The target is a TlpA disulfide reductase family protein from Thiothrix; the sequence shown may be one domain of it.

Target sequence: MTEINPPLAIPELKLPDMDDKLVDIESMKGKVVVVNFWATWCPPCRREMASLENLYQETKDKNVEVIAVNVGEDTDTVFPFINSLDVIPTFAVLLDKDSSAMKRWKARSLPTTYVVNAEGKVIYRAVGGREFDHPDVVNKIQSGLASD

Starting binder, 81 residues: SKVRIIPSEDGKEYRAIAENGLVLVFKRINGELMPYMDNITDDYEDEEIEEFFDNLVDYFEELDEKYGEDFSEEPEDVYFN

Modelled complex:
């Protein structure tokens, strides 16, 4: 993952989840937020999904949140795809149906993942797939937790 | 450096293969070229990944603007600094 130094203010991220409930990243200040941009037609996105779930399960009680932002698709496409996975994600899945969040976040390819620190600033970017449950990656993500 | 571009049989995808083994696939989704990186390993430095991504995305965006959906039918070698 490429370190973003100095940390950058995040663009707006306010999108419906799979149940049409509006989720705003601003409500997650105080936590590290892993923001993943993906689509169902993206094979490397699918290959990394299990590692994102493993990361989430390892860190959800340690003030780390995972949100997967689906680009350009609707519930009728995303829901059956997620339910077909060997490891079904339990983190939040948001719908960027018009791809406007992908553009505001300047994600030029899939998957692209941002690590947002507890102050709401981007500290890492990953272009392409990763093993997000690898200890070196988990350590970098946890480095965004608040310190006095 | 040299990048080899291979269109898929159905014409809906273009595989760009760099000399260092990086693969970027451009897939046309609803009329837009949407790239994804077909590598998930940590065998590459982040700077290598981002340099090839930026060069190829810029190249394909220029092609899409100039020619639309009707690109070359043959594989094409492209060279970047």
């Amino acid at each position: 993952m490429t370190e973003i130094n100095p940390p950058l203010a995040i663009p707006e991220l306010k999108l419906p989840d799979m149940d049409d409930k509006l989720v705003d990243i601003e409500s997650m200040k105080g936590k590290v937020v892993v923001v993943n941009f993906w689509a169902t037609w993206c094979p490397p996105c699918r290959r990394e999904m299990a590692s994102l779930e493993n990361l989430y399960q390892e860190t959800k009680d340690k003030n780390v949140e995972v949100i997967a932002v689906n680009v350009g698709e609707d519930t009728d496409t995303v829901f059956p795809f997620i339910n077909s996975l060997d490891v079904i994600p339990t983190f939040a899945v948001l719908l960027d149906k018009d791809s406007s969040a992908m553009k505001r976040w300047k994600a030029r390819s899939l998957p692209t993942t941002y690590v947002v620190n507890a102050e709401g600033k981007v500290i890492y970017r990953a272009v392409g797939g990763r093993e997000f449950d690898h200890p070196d990656v988990v350590n970098k993500i946890q480095s965004g937790l608040a310190s006095d | 450096s040299k990048v080899r571009i291979i269109p898929s049989e159905d014409g809906k995808e273009y595989r760009a293969i760099a000399e260092n083994g990086l693969v970027l696939v451009f897939k046309r989704i609803n009329g837009e070229l949407m790239p994804y990186m077909d590598n998930i390993t940590d065998d590459y430095e982040d700077e290598e990944i981002e340099e090839f991504f930026d060069n190829l995305v810029d190249y394909f965006e220029e092609l899409d603007e100039k020619y639309g959906e009707d690109f070359s039918e043959e594989p094409e070698d492209v060279y970047f600094n």

Every structure and every outcome below is a computer prediction, and none has been tested at the bench.

### Variant 1: I40L + D46E

I40 sits in the loop after the binder's strand 4 and packs on the target's G129. D46, in helix 1, packs on the target's M1 and T2, hydrogen-bonds to the backbone of M1 and forms a salt bridge with R130. Both swaps are conservative: one greasy side chain for another, and one acid for a slightly longer one.

Predicted affinity is about the same, so the starting design stays the running best. E46 repeats every contact D46 made, while L40 only grazes G129. Keeping the negative charge near R130 probably explains why so little changes.

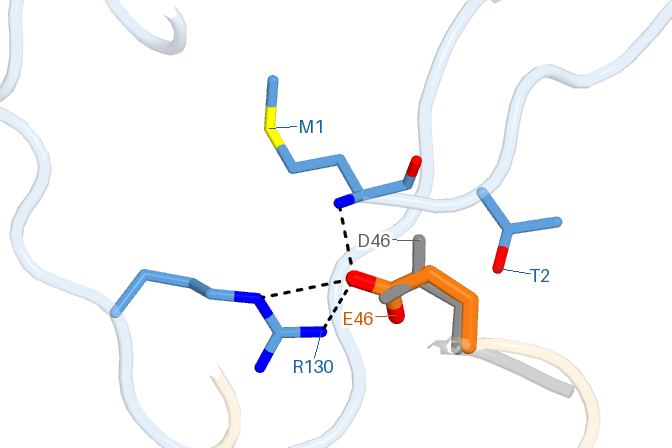
Close-up of I40L + D46E at D46E, with the old side chain in gray, the new one in orange and the target's M1, T2 and R130 in blue. Only one of the repeated predictions is pictured each time, with dashes for its possible hydrogen bonds; the text counts only contacts that most of the models share.

### Variant 2: D54Q

D54 lies further along helix 1, where it forms a salt bridge with the target's R108. Glutamine is similar in size to an acid but carries no charge, so this swap asks what the charge is worth.

The answer is very little: predicted binding is essentially unchanged, and D54 stays. Q54 has no lasting contact with the target, and two contacts elsewhere go too, K27 on W41 and E50's hydrogen bond to T2. One likely reason is that R108 still has other acids nearby, since D58 and E61 also pair with it.

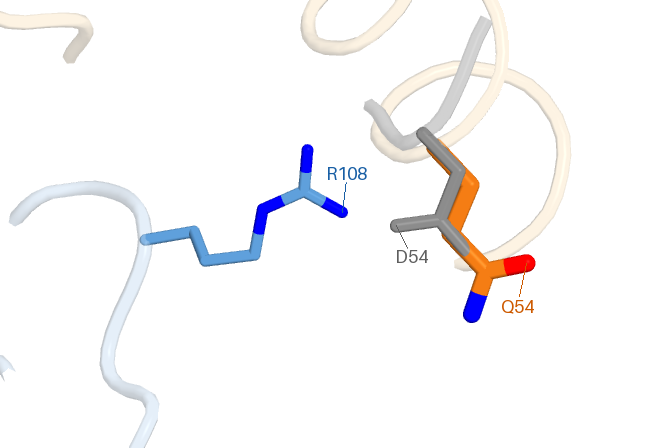
Close-up of D54Q beside the target's R108.

### Variant 3: M34I

M34, in strand 4, lays its long, flexible side chain against the target's W41 and M102. Isoleucine is also greasy, but shorter and branched.

This variant is predicted to bind about as well as the running best, which does not change. I34 still packs on W41 but trades M102 for L110, and its neighbor P35 now reaches R108. The spot seems to ask for a hydrophobic side chain more than for methionine in particular.

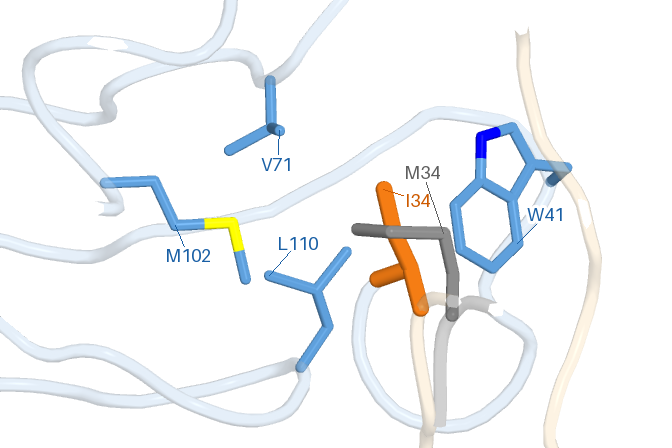
Close-up of M34I with the target's W41, V71, M102 and L110.

### Variant 4: Y36E + D54Q

Y36, in strand 4, packs its ring among the target's W41, P43, P44 and L110. Here it becomes a charged glutamate, while D54, the partner of R108, again becomes glutamine.

The pair is computed to be unfavorable, and neither swap is kept. The model gives no trustworthy placement for either new side chain, so there are no new contacts to read. D54Q alone made little difference, which points toward Y36E: a negative charge is probably a poor fit among tryptophan, prolines and leucine.

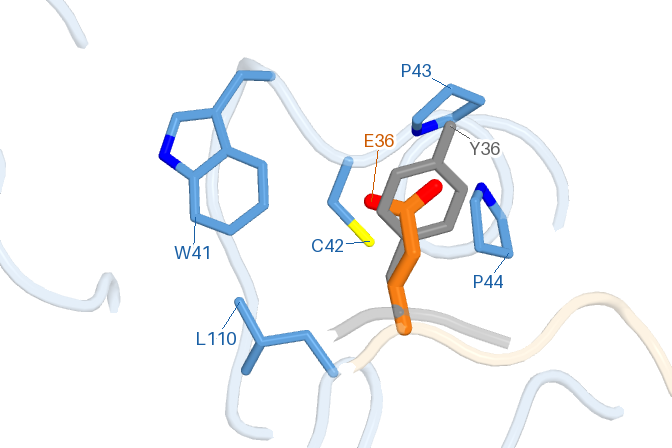
Close-up of Y36E + D54Q at Y36E, with the target's W41, C42, P43, P44 and L110.

### Variant 5: E50G

E50, in helix 1, hydrogen-bonds to the target's T2, forms a salt bridge with R125 and packs on V127. Glycine removes the side chain altogether.

Even so, predicted affinity barely moves, and E50 remains in the running best. G50 has no steady contact with the target, and K27's packing on W41 and M34's on M102 disappear as well. Perhaps E50's polar contacts add little because charged groups must give up water to form them.

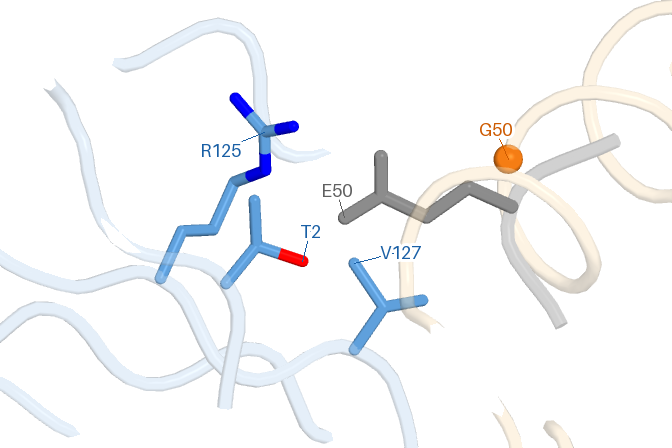
Close-up of E50G near the target's T2, R125 and V127.

### Variant 6: Y36K + F53Y

Y36 is swapped again, this time for a positively charged lysine. F53, in helix 1, packs on the target's S109 and V127, and it becomes tyrosine, which keeps the ring and adds a hydroxyl.

Predicted binding is far weaker, so both original residues stay. Neither new side chain has a reliable modelled position. The two swaps came together, so the blame cannot be divided with certainty, but lysine loses the aromatic ring that sat against W41 and the prolines, and that is a plausible source of trouble.

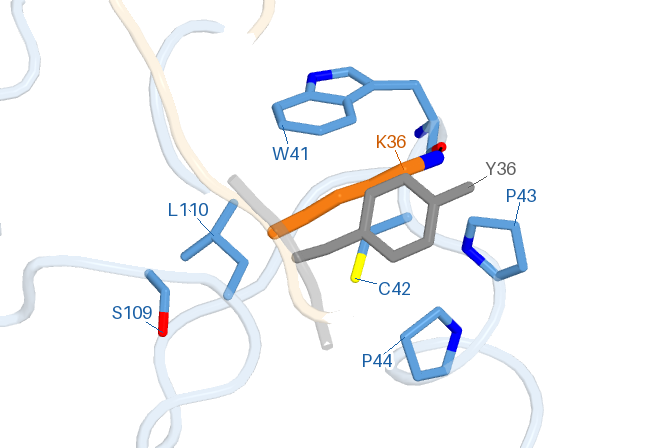
Close-up of Y36K + F53Y, with the target's W41, C42, P43, P44, S109 and L110.

### Variant 7: D58Q

D58 is one turn beyond D54 on helix 1 and also forms a salt bridge with the target's R108. Glutamine removes its charge, as it did at position 54.

This variant is predicted to bind far better, and D58Q is carried forward. Q58 itself has no steady contact with the target. Elsewhere, K27 now hydrogen-bonds to the backbone of W41, T41 does the same to the backbone of V127, and M37 packs on V127. In exchange, M34 loses M102 and D46 loses its contacts with M1. These changes do not clearly account for so large a gain; easing the repulsion among D54, D58 and E61 is one possibility.

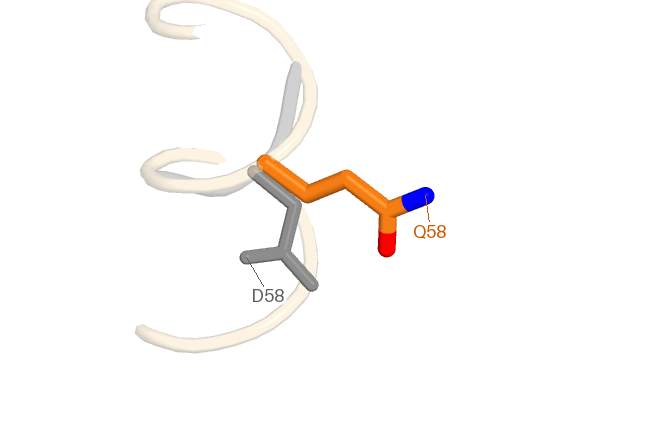
Close-up of D58Q, with the old binder laid onto the new pose; no target residue is close enough to be drawn.

### Variant 8: Y36W

In the running best, Y36 packs on the target's W41, P43 and P44. Tryptophan keeps the aromatic character but is larger, and it lacks tyrosine's hydroxyl.

The result is computed to be strongly unfavorable, and Y36 stays. W36 touches the same three residues and L110 besides, so the loss is not a matter of fewer contacts at this position. K27's hydrogen bond to W41 and M37's packing on V127 are gone. The larger ring may simply fit less comfortably here.

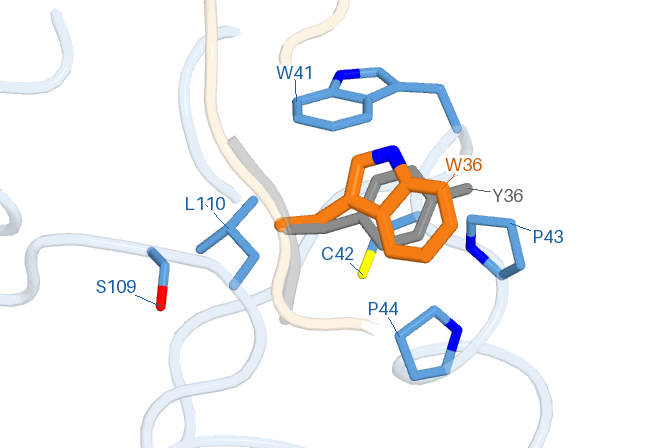
Close-up of Y36W with the target's W41, C42, P43, P44, S109 and L110.

### Variant 9: F53E

F53 now packs on the target's R108, S109 and V127. Glutamate replaces its greasy ring with a flexible, negatively charged side chain.

Predicted affinity is higher, and F53E joins D58Q in the running best. E53 still packs on S109 and V127, and it hydrogen-bonds to both the side chain and the backbone of S109. M34 regains M102, Y36 reaches L110 and T41 packs on G128, while the hydrogen bonds from K27 and T41 and M37's contact with V127 are lost. A polar side chain probably suits this spot, beside a serine and an arginine, better than a greasy ring does.

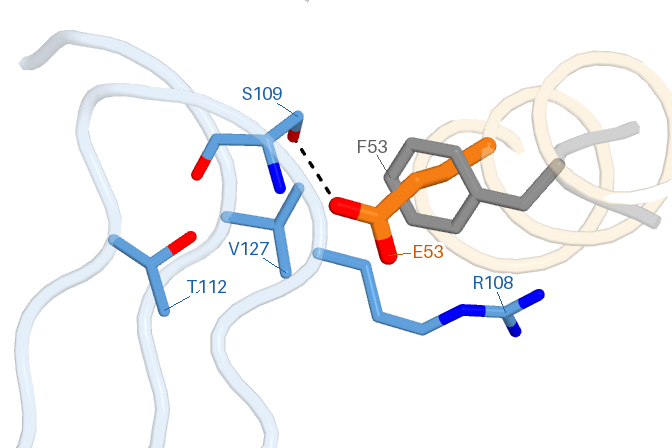
Close-up of F53E with the target's R108, S109, T112 and V127.

### Variant 10: E32Y + D38F

E32, in strand 4, only just reaches the target's K103. D38, in the loop that follows, forms a salt bridge with R47. Both acids become large aromatics.

The pair is predicted to bind about as well as the running best, and neither swap is adopted. Y32 finds no steady contact, while F38 hydrogen-bonds to R47 through its own backbone. I40 gains G128, but T41 loses both G128 and its hydrogen bond to the backbone of G129. The salt bridge with R47 seems to be worth little, perhaps because it is exposed to water.

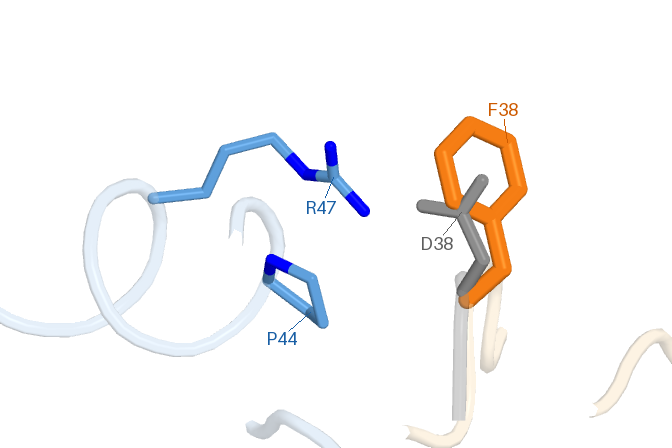
Close-up of E32Y + D38F at D38F, with the target's P44 and R47.

### Variant 11: I40Y + E50K

I40 lightly touches the target's G129, and E50 packs on T2 and V127, hydrogen-bonds to T2 and pairs with R125. The first swap adds size and a hydroxyl; the second reverses a charge.

Together they leave predicted binding level, and the running best stands. Y40 packs on R47, E48, G129, R130 and E131 and hydrogen-bonds to the backbones of R47 and E48. K50, however, sits near R125, positive beside positive. D42 takes over the salt bridge with R130 from D46, and T41's contacts shift. The new tyrosine contacts may offset the charge clash, but the pair cannot show that.

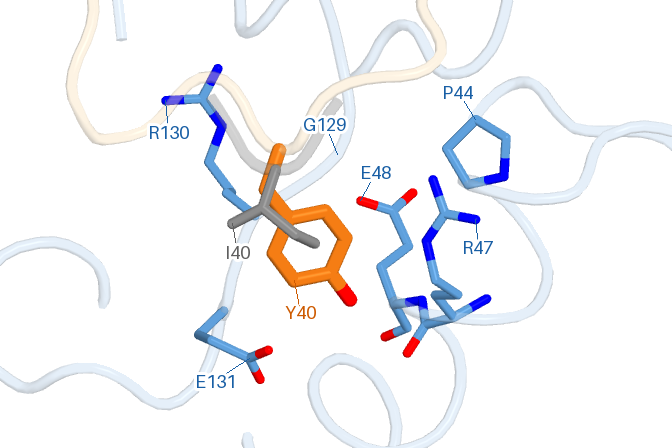
Close-up of I40Y + E50K at I40Y, with the target's P44, R47, E48, G129, R130 and E131.

### Variant 12: P35A + N39S

P35, in strand 4, packs on the target's S109 and pairs backbone to backbone with L110. N39, in the next loop, barely reaches R47 and G129. Both residues become smaller.

This variant is predicted to bind better, and both swaps are carried forward. A35 keeps the packing on S109 and the backbone pairing with L110, while S39 has no steady contact. The contacts therefore do not explain the gain, and nothing here says which swap matters.

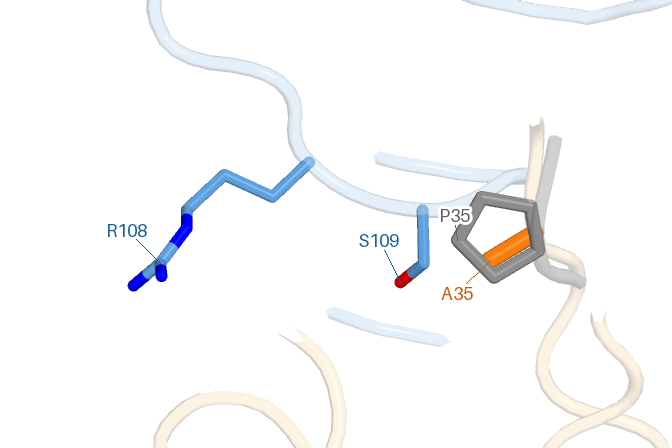
Close-up of P35A + N39S at P35A, with the target's R108 and S109.

### Variant 13: L24Y + E32N

L24, in strand 3, only brushes the target's S109, and E32 has a similarly faint contact with K103. Tyrosine brings bulk and a hydroxyl to position 24; asparagine removes the charge at position 32.

Predicted binding is weaker, so neither is kept. Y24 does pack on S109 and hydrogen-bond to it, and N32 touches nothing steadily. E53, meanwhile, gives up its hydrogen bond to the backbone of S109 and moves onto R108, forming a salt bridge. Crowding around S109 is a possible cause, though the two swaps cannot be separated.

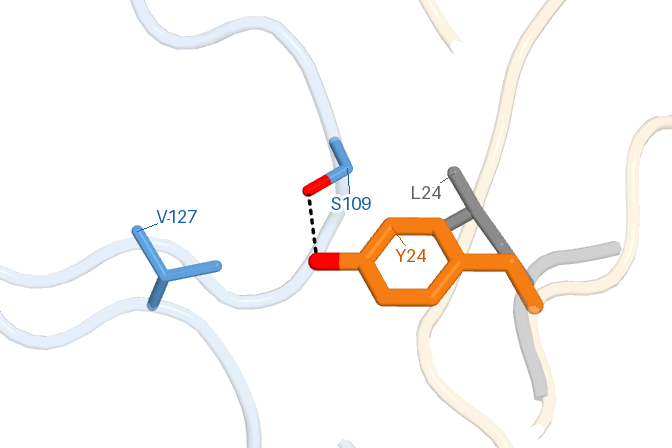
Close-up of L24Y + E32N at L24Y, with the target's S109 and V127.

### Variant 14: D38S

In the running best, D38 makes only faint contact with the target's P44 and R47. Serine is smaller and uncharged.

The computed outcome is nearly level, and D38 stays. The backbone of S38 hydrogen-bonds to R47, as F38's did. With so little contact at stake, a small effect is unsurprising.

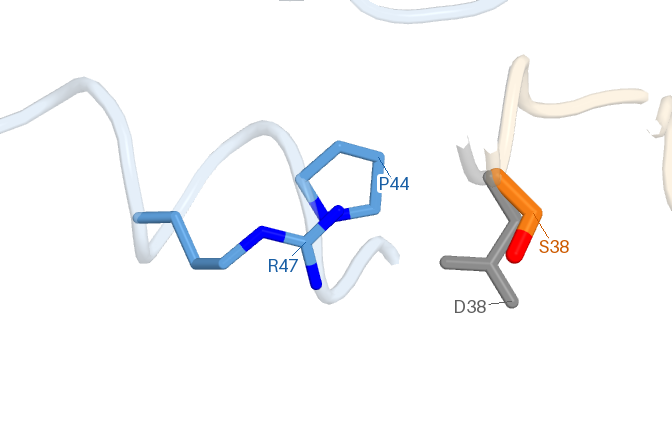
Close-up of D38S with the target's P44 and R47.

### Variant 15: D54E

D54 still holds its salt bridge with the target's R108. Glutamate has the same charge on a longer side chain.

Predicted affinity hardly changes, and the running best is kept. E54 keeps the salt bridge, and E61 now forms one with R108 too. Since the charge is preserved, a similar result makes sense.

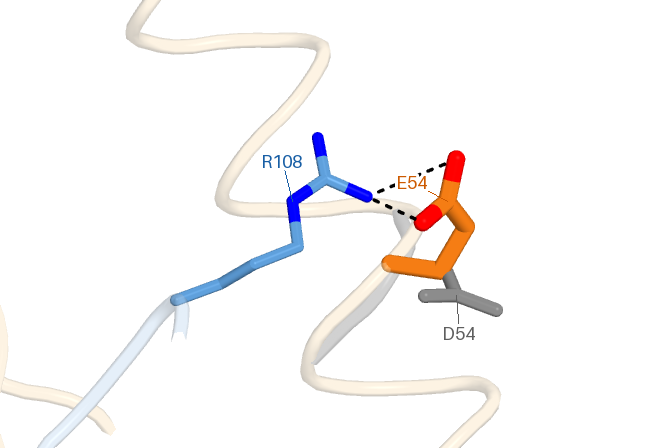
Close-up of D54E with the target's R108.

### Variant 16: E50D

E50 packs on the target's T2, hydrogen-bonds to it and forms a salt bridge with R125. Aspartate is the same acid, one carbon shorter.

The variant is computed to be roughly equal to the running best, so E50 remains. D50 keeps the hydrogen bond to T2 but loses the packing and the salt bridge. E53 now pairs with both R125 and R108, which may compensate.

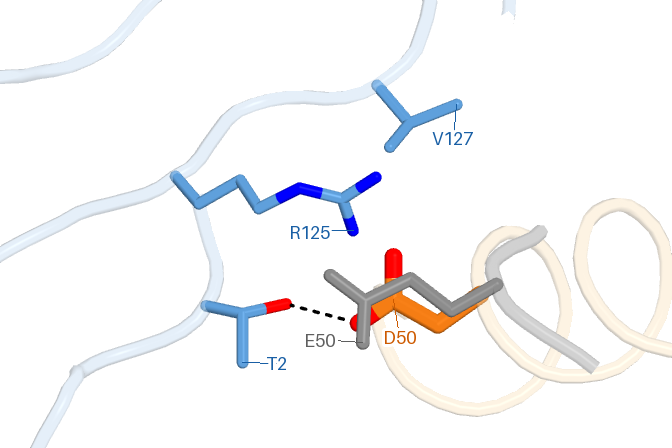
Close-up of E50D with the target's T2, R125 and V127.

### Variant 17: E53R

E53 packs on the target's S109 and V127 and hydrogen-bonds to the side chain and backbone of S109. Arginine is long and polar as well, but positively charged.

Predicted binding is much the same, and E53 is retained. R53 packs on R108, S109 and V127 but loses the hydrogen bonds and sits near the like-charged R125. E61 gains a salt bridge with R108, and K27 leaves W41. Arginine's longer reach may make up for the lost hydrogen bonds.

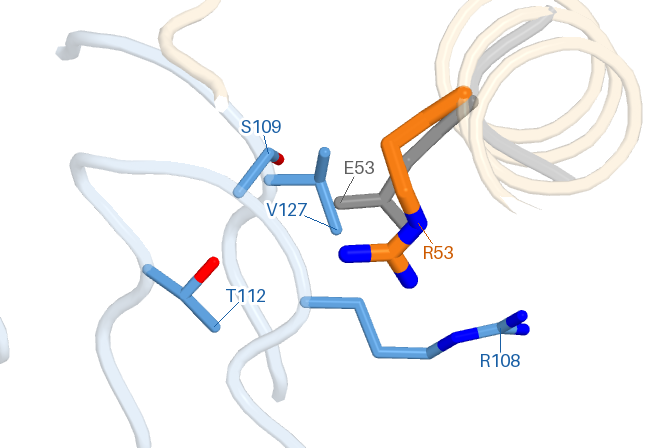
Close-up of E53R with the target's R108, S109, T112 and V127.

### The final design

The overall best combines D58Q, F53E, P35A and N39S, and it is predicted to bind far better than the starting design.

Final binder: SKVRIIPSEDGKEYRAIAENGLVLVFKRINGELMAYMDSITDDYEDEEIEEFEDNLVQYFEELDEKYGEDFSEEPEDVYFN

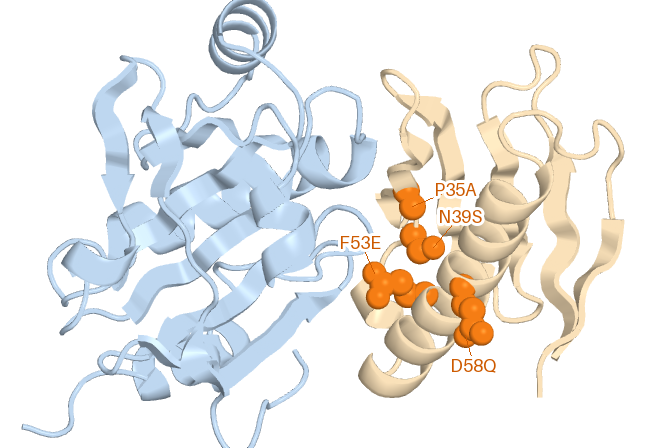
The whole final complex, with the target in pale blue, the binder in pale orange and the side chains that differ from the start as orange spheres.

### What this target wants from a binder

The predictions favor a tyrosine at position 36, set against the target's W41, P43, P44 and L110. Tryptophan there is predicted to be far worse, and glutamate and lysine also fared badly, though each came with a second swap. Around it, K27, I29 and M34 pack on W41; position 34 accepts isoleucine as well as methionine, so a medium-sized greasy side chain seems to be enough.

Strand 4 also pairs with the target's L110 through the backbones of positions 35 and 37. Alanine at 35 keeps that pairing, and it came with a predicted gain, shared with N39S.

On helix 1, acids face the target's R108, R125 and R130, but more charge is not always better. Position 54 tolerates losing its acid, position 50 tolerates even glycine, and position 58 is predicted to be much better uncharged. Position 53, near S109, favors a polar side chain: glutamate beats phenylalanine, and arginine matches glutamate.

The loop positions 38 and 40 look forgiving. What to avoid is a charge or a larger ring at 36, a greasy ring at 53, an extra acid at 58 and, more tentatively, a bulky tyrosine at 24.